Mutating a minibinder against a Nocardia carbohydrate-binding module

The target is a carbohydrate-binding module family 14 protein from Nocardia, or possibly one domain of it.

Target sequence: MLAGSSSALAAGPGLDVAAFSCPHPDGLFPYPGDVTRYFQCSNNVPTVQRCPDGLNWNPTGQYCDWPASAGAVAGARQR

Starting binder sequence: SKLKRAILELIRFVKENGGGDSEEFRRKVHEVVREMRKNGVSPMVITELMEAALSSEALIRFLEKLLQ

Computed backbone of the complex, before any changes:
């Protein structure tokens, strides 16, 4: 059981801050593998942000939106 | 302004229809979002609107604050 290692060090395929490299010094970016989260980059420092319950990240609009409207592809099945 | 008009229209719609989730409701919310984006409103405020839209009472209260 390695669940305790998910905070600062992603032990497997990176799902958190340690595995994410900011594409630009500042901006909001999709969180791979989880449509309910996004990265906020400030001065090349990424932080994980979470949408309110029931909302998904809309990468086009860059806001948390209803799932049907968000259009995000986070590696999960979109059905 | 178009933003204020869109906000007022959404408030009226919610009050007249007693809340509830419908395609017309969602379209009106997205119209407000579109106007907010045109006016340079931050993504954080827009997400707050979307969170408030999960409850009709919270949505009206949020929108009325924006008009002040």
């Amino acid at each position: 059981m390695l669940a305790g290692s998910s905070s600062a060090l992603a032990a497997g395929p990176g799902l958190d801050v340690a595995a994410f490299s900011c594409p630009h010094p500042d901006g909001l970016f999709p969180y791979p593998g989880d449509v309910t989260r996004y990265f906020q980059c400030s001065n090349n420092v990424p932080t994980v942000q979470r949408c309110p319950d029931g909302l998904n990240w809309n990468p086009t609009g860059q806001y948390c939106d209803w799932p049907a409207s968000a259009g995000a592809v986070a590696g999960a099945r979109q059905r | 302004s178009k933003l204020k008009r869109a906000i007022l229209e959404l408030i009226r719609f919610v009050k007249e229809n007693g809340g509830g989730d419908s395609e017309e409701f969602r379209r009106k919310v997205h119209e407000v979002v579109r106007e907010m984006r045109k006016n340079g409103v931050s993504p954080m405020v827009i997400t707050e609107l979307m969170e408030a839209a999960l409850s009709s009472e919270a949505l009206i209260r949020f929108l009325e604050k924006l008009l002040q």

All structures and binding outcomes here are computed predictions, with no measurements behind them.

1. Q: Binder Phe25, Val33, Arg37 and Glu51 lie against target Trp66, Tyr63, Gly61 and Pro52, respectively. What do F25L, V33F, R37Q and E51S do to the starting design, the first template? A: They are predicted to destabilize the complex severely. No reliable binding mode emerges, so new contacts cannot be read. One possibility is that phenylalanine is too bulky beside target Tyr63.

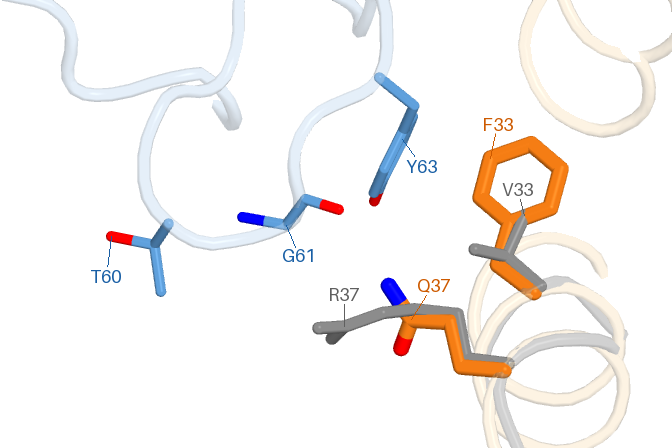
R37Q and V33F overlaid on the template's pose near target Thr60, Gly61 and Tyr63, with old side chains gray, new ones orange and target residues blue. In every panel, a dashed line is a polar contact in that particular model; some don't hold up in repeat predictions, and the text doesn't count them.

2. Q: Binder Arg26, Val33 and Glu51 meet target Trp66, Tyr63 and Pro52, while binder Leu54 grazes target Asp53, Leu55 and Trp66. How does R26Q, V33Y, E51Q and L54A together fare? A: The mutant is predicted to be highly damaging. Its placement is uncertain, and although another aromatic ring at binder position 33 is suspect, any of the mutations could contribute.

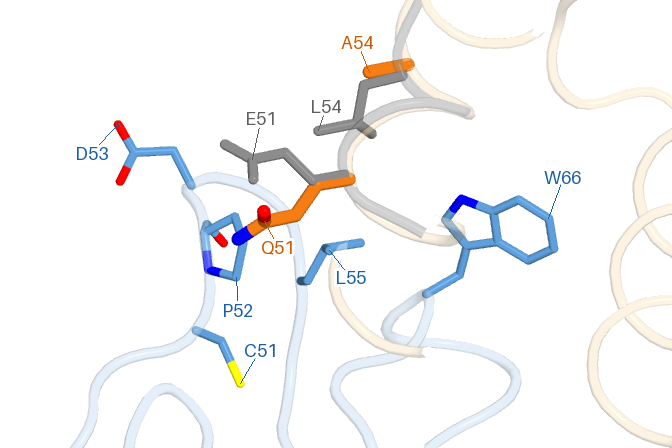
E51Q and L54A overlaid on the template's pose near target Pro52, Asp53, Leu55 and Trp66.

3. Q: What follows from H30K, R37N, I46V and M50R? Binder His30 hydrogen-bonds to target Asp65 and touches Trp66, binder Arg37 and Ile46 meet target Gly61 and Tyr63, and binder Met50 spans target Tyr63 through Trp66. A: Binding is predicted to be greatly impaired. The model settles on no trustworthy arrangement. Putting a charge where methionine covers largely nonpolar surface may be costly.

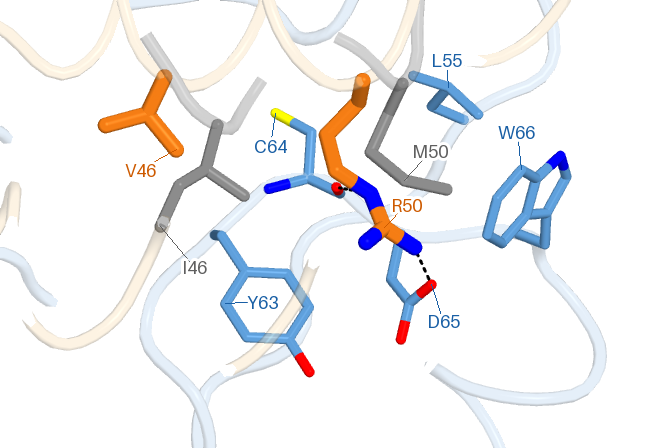
M50R and I46V with target Leu55, Tyr63, Cys64, Asp65 and Trp66.

4. Q: Binder Met44 brushes target Tyr38, binder Glu51 rests on target Pro52, and binder Leu54 skims target Asp53, Leu55 and Trp66. What about M44F, E51N and L54R? A: This mutant is predicted to stabilize the complex and becomes the template. Binder Phe44 lies against target Leu28, Tyr38 and Gln40, binder Asn51 retains target Pro52, and binder Arg54 just reaches target Asp53. The ring's wider coverage may help, as may a more positive charge near the aspartate.

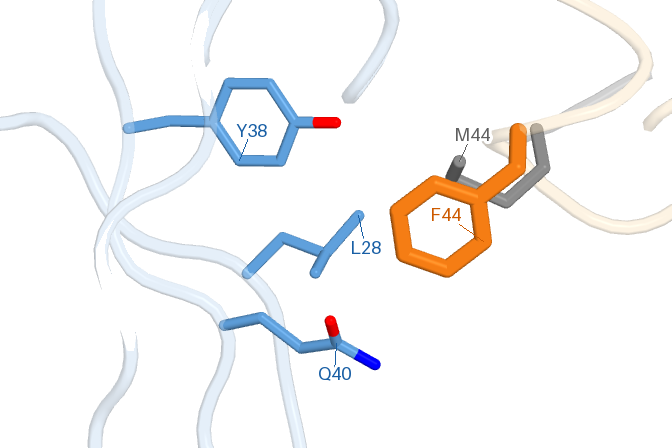
M44F with target Leu28, Tyr38 and Gln40.

5. Q: Binder Arg26, Val33, Pro43 and Asn51 contact target Trp66, Tyr63, Leu28 and Pro52, respectively. What happens with R26E, V33K, P43A and N51M? A: A large loss of binding is predicted, with no dependable structure for the complex. Lysine may be a poor substitute for a compact hydrophobic group against target Tyr63, though its effect is not isolated.

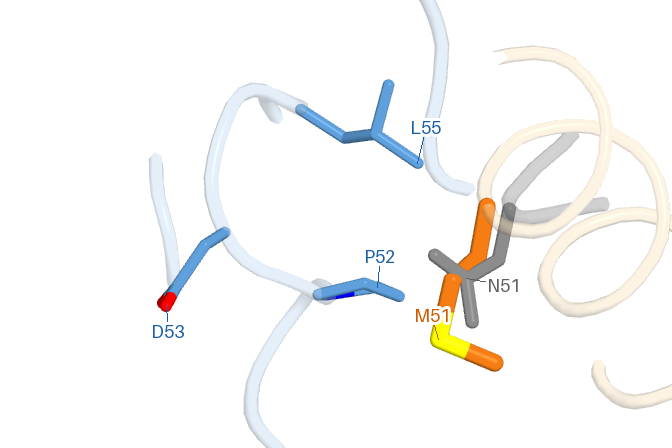
N51M with target Pro52, Asp53 and Leu55.

6. Q: Binder Phe25 touches target Trp66, binder Arg37 hydrogen-bonds to the target Gly61 backbone, and binder Phe44 covers target Leu28, Tyr38 and Gln40. What is the effect of F25Y, R37P and F44Q? A: They are predicted to impair binding. Binder Tyr25 keeps its partner, but Pro37 loses contact and Gln44 only grazes target Gln40. Proline cannot donate the hydrogen bond and may distort its helix, while glutamine offers less nonpolar surface than phenylalanine.

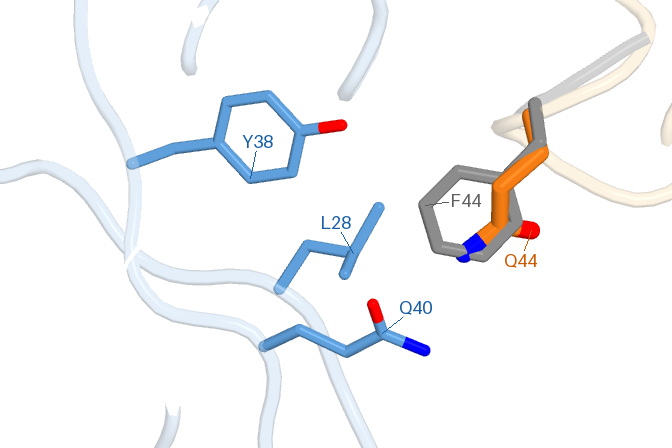
F44Q with target Leu28, Tyr38 and Gln40.

7. Q: Binder Val33, Ile46 and Met50 surround target Tyr63, with the methionine also reaching Cys64 through Trp66, and binder Arg54 brushes target Asp53. How do V33K, I46V, M50A and R54E fare? A: The prediction is strong destabilization. The binder sits differently, and none of the new residues holds a lasting contact. Shrinking two hydrophobic side chains and charging a third probably dismantles the seat for target Tyr63.

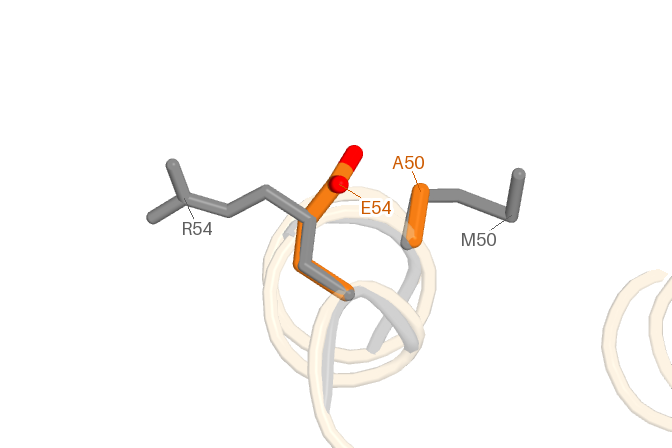
M50A and R54E, with the template binder overlaid on the mutant's pose.

8. Q: What do K28R, I46Y, N51E and R54L do? Binder Lys28 has no regular target partner, binder Ile46 and Asn51 meet target Tyr63 and Pro52, and binder Arg54 skims target Asp53. A: They are predicted to be very damaging. Binder Arg28 stays off the target, Tyr46 and Glu51 keep the same partners, and Leu54 grazes target Asp53, Leu55 and Trp66. These contacts do not explain the drop, although tyrosine may fit awkwardly and the charge near target Asp53 becomes less complementary.

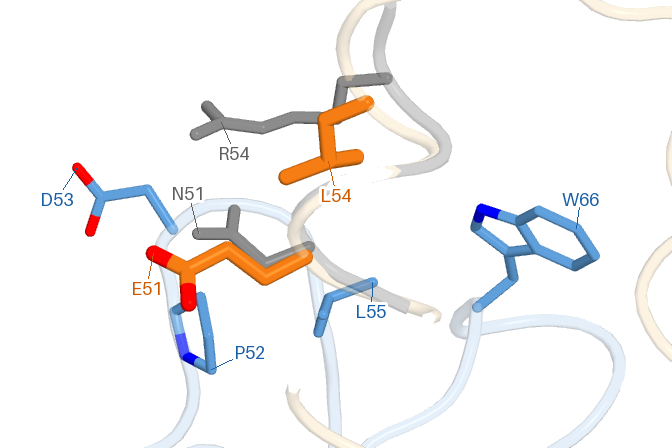
N51E and R54L with target Pro52, Asp53, Leu55 and Trp66.

9. Q: Binder Thr47 touches target Pro52 and hydrogen-bonds to the Cys64 backbone. Binder Arg26 meets target Trp66, Arg37 bonds to target Gly61, and Phe44 covers target Leu28, Tyr38 and Gln40. What comes of R26K, R37N, F44L and T47V? A: Binding is predicted to suffer badly. Binder Lys26 keeps its partner, Asn37 has none, Leu44 retains only target Leu28, and Val47 shifts to target Tyr63. Binder Arg54 gains target Pro52. Both backbone hydrogen bonds disappear, plausibly because asparagine is too short and valine lacks a hydroxyl.

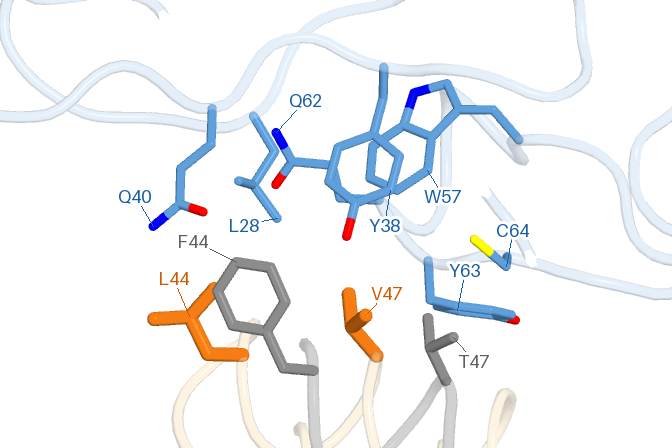
T47V and F44L with target Leu28, Tyr38, Gln40, Tyr63 and Cys64.

10. Q: Binder Ile7 and Gly20 make no lasting target contact, Arg37 bonds to the target Gly61 backbone, and Ile46 meets target Tyr63. What about I7A, G20S, R37K and I46L? A: The combination is predicted to be advantageous and is the new template. Binder Ala7 and Ser20 remain off the target. Binder Lys37 preserves the hydrogen bond and also touches target Tyr63, as does binder Leu46. A snugger fit around that ring may account for the gain, but no single mutation can be credited.

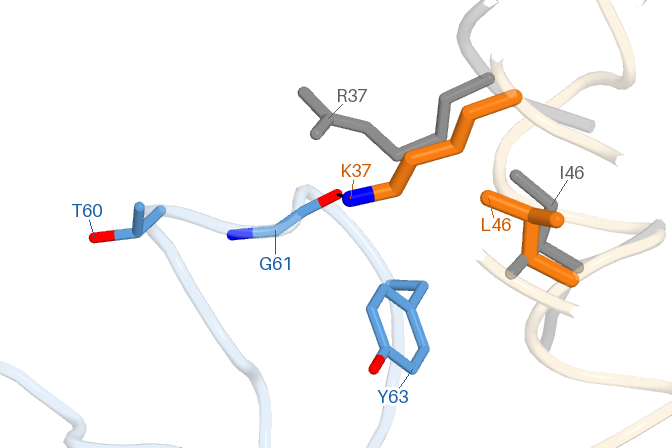
R37K and I46L with target Thr60, Gly61 and Tyr63.

11. Q: Binder Arg26 touches target Trp66, Lys37 meets target Gly61 and Tyr63, Phe44 now covers target Leu28 and Gln40, and Met50 spans target Tyr63, Asp65 and Trp66. How do R26K, K37L, F44V and M50I fare? A: They are predicted to impair binding sharply. Binder Lys26 keeps its partner, Ile50 adds target Leu55, and Ala53 gains target Trp66. However, binder Leu37 only brushes target Gly61, and Val44 loses contact. The missing hydrogen bond and aromatic ring probably outweigh the additions.

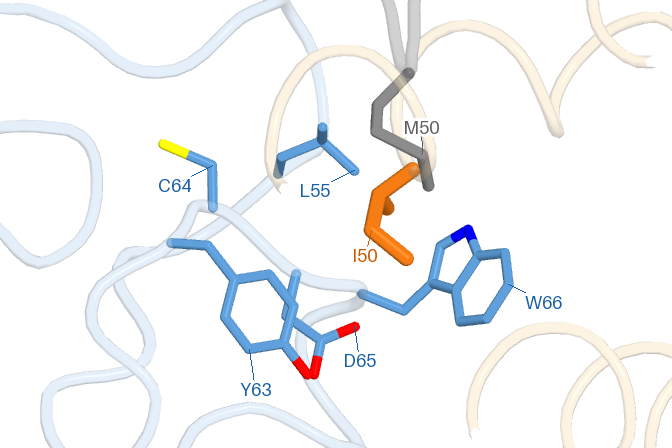
M50I with target Leu55, Tyr63, Cys64, Asp65 and Trp66.

12. Q: Binder Arg26 and His30 lie against target Trp66, the histidine hydrogen-bonds to target Asp65, and binder Arg54 now bonds to the target Asp53 backbone. What do R26I, H30K and R54S do? A: They are predicted to be tolerated, with no clear change, so the template stays. Binder Ile26 and Lys30 keep target Trp66, and the lysine forms a salt bridge with target Asp65 and hydrogen bonds to Tyr63 and Ser69. Binder Met50 adds target Leu55 and Cys64, while binder Ser54 loses contact. Gains and losses may cancel.

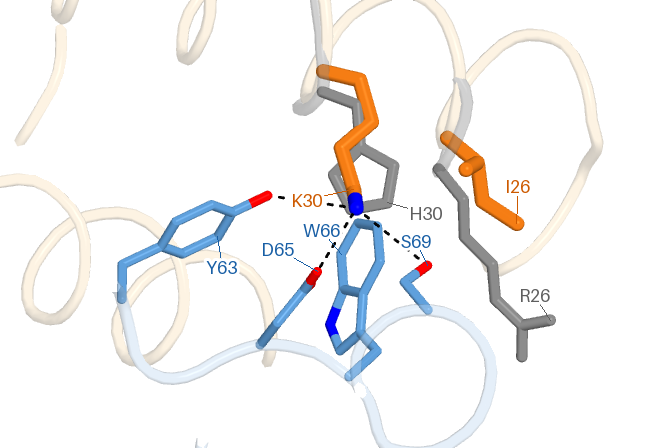
H30K and R26I with target Tyr63, Asp65, Trp66 and Ser69.

13. Q: What results from F25Y, R26M, P43V and R54E? Binder Phe25 and Arg26 touch target Trp66, Pro43 meets target Leu28, and Arg54 bonds to the target Asp53 backbone. A: The mutant is predicted to destabilize the complex. Binder positions 25 and 26 keep their partner, Val43 adds target Trp57 and Tyr63, and Phe44 gains target Gln49. But binder Lys37 stops packing against target Gly61 and Tyr63, and binder Glu54 merely skims target Asp53 and Leu55. Repulsion between the two acids may contribute.

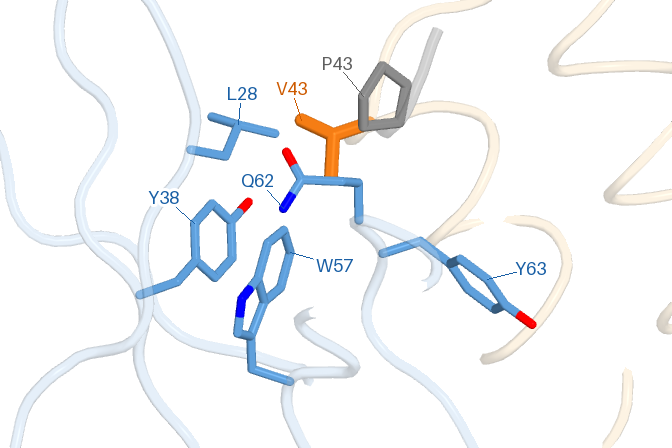
P43V with target Leu28, Tyr38, Trp57, Gln62 and Tyr63.

14. Q: Binder Phe25 meets target Trp66, Lys37 and Leu46 touch target Tyr63, and Lys37 and Thr47 bond to the backbones of target Gly61 and Cys64. What about F25L, K37R, L46V and T47E? A: Heavy damage to binding is predicted. Binder Leu25 loses contact, Arg37 touches target Gly61 without bonding, and Val46 keeps target Tyr63. Binder Glu47 stays on target Pro52 but bonds to Tyr38 instead of Cys64. That bond and new packing by binder His30 and Ala53 apparently cannot replace the lost anchors.

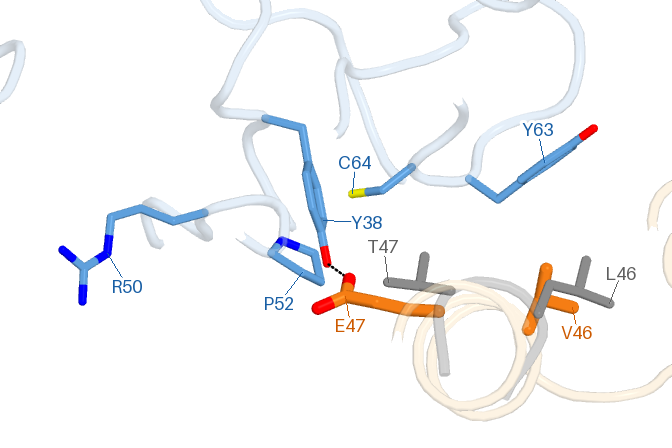
T47E and L46V with target Tyr38, Arg50, Pro52, Tyr63 and Cys64.

15. Q: Binder Ser22 has no regular target partner, Phe44 covers target Leu28 and Gln40, and binder Leu46 and Asn51 meet target Tyr63 and Pro52. How do S22E, F44Q, L46A and N51A fare? A: They are predicted to impair binding. Binder Glu22 stays off the target and both alanines keep their partners, but Gln44 only brushes target Gln40, and binder Lys37 no longer packs against target Gly61 and Tyr63. Reduced hydrophobic bulk at binder positions 44 and 46 is a likely cause.

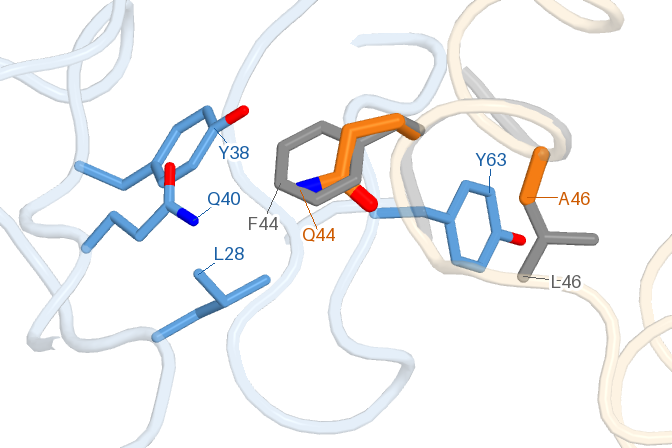
F44Q and L46A with target Leu28, Tyr38, Gln40 and Tyr63.

16. Q: Binder Ser22, Lys28 and Val41 lack lasting target contacts, and binder Asn51 rests on target Pro52. What do S22E, K28R, V41F and N51A do? A: They are predicted to improve binding and are carried forward. Binder Ala51 keeps target Pro52 and the other three stay off the target, so the contacts do not explain the gain. Alanine might stabilize its helix. S22E and N51A also appear in mutant 15, suggesting that its loss comes from the other mutations.

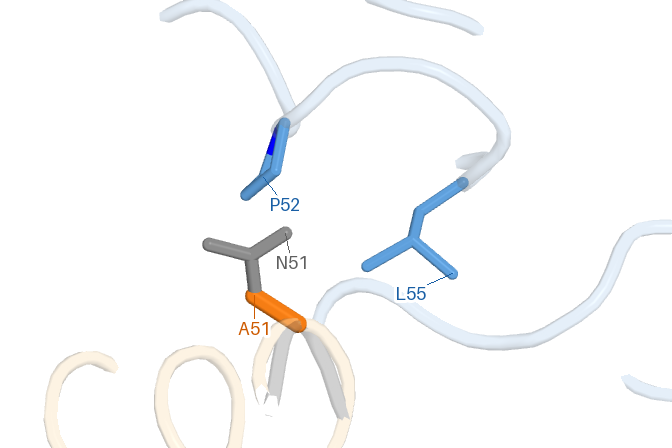
N51A with target Pro52 and Leu55.

Mutant 16 is the best design overall, combining the mutations of mutants 4, 10 and 16. It has a confidently modelled interface and is predicted to bind far better than the starting design.

Final binder sequence: SKLKRAALELIRFVKENGGSDEEEFRRRVHEVVREMKKNGFSPFVLTELMAAARSSEALIRFLEKLLQ

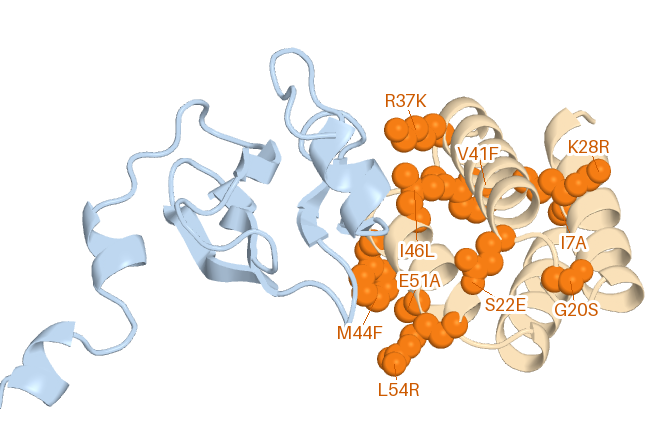
The final complex, with the target pale blue, the binder pale orange and side chains that differ from the start shown as orange spheres.

The predictions favor two binder helices enclosing target Tyr63 and Trp66. Binder Val33, Leu46 and Met50 supply aliphatic surface around the tyrosine, while binder Phe25, Arg26, Val29, His30 and Met50 cover the tryptophan. Hydrogen bonds run from binder Lys37 and Thr47 to the backbones of target Gly61 and Cys64, and from binder His30 to target Asp65. These sites appear to suit a long donor, a small hydroxyl and histidine or lysine, respectively.

At the edges, binder Pro43 meets target Leu28, and alanine suffices at binder position 51 against target Pro52. Binder Phe44 also seems worth keeping, since every mutant replacing it fares worse, although it is not among the final model's main contacts.

The predictions disfavor aromatic or charged residues at binder position 33, replacement of Met50, loss of the backbone hydrogen bonds, and glutamate at binder position 54 near target Asp53. Because mutations always come in groups, each preference is an inference.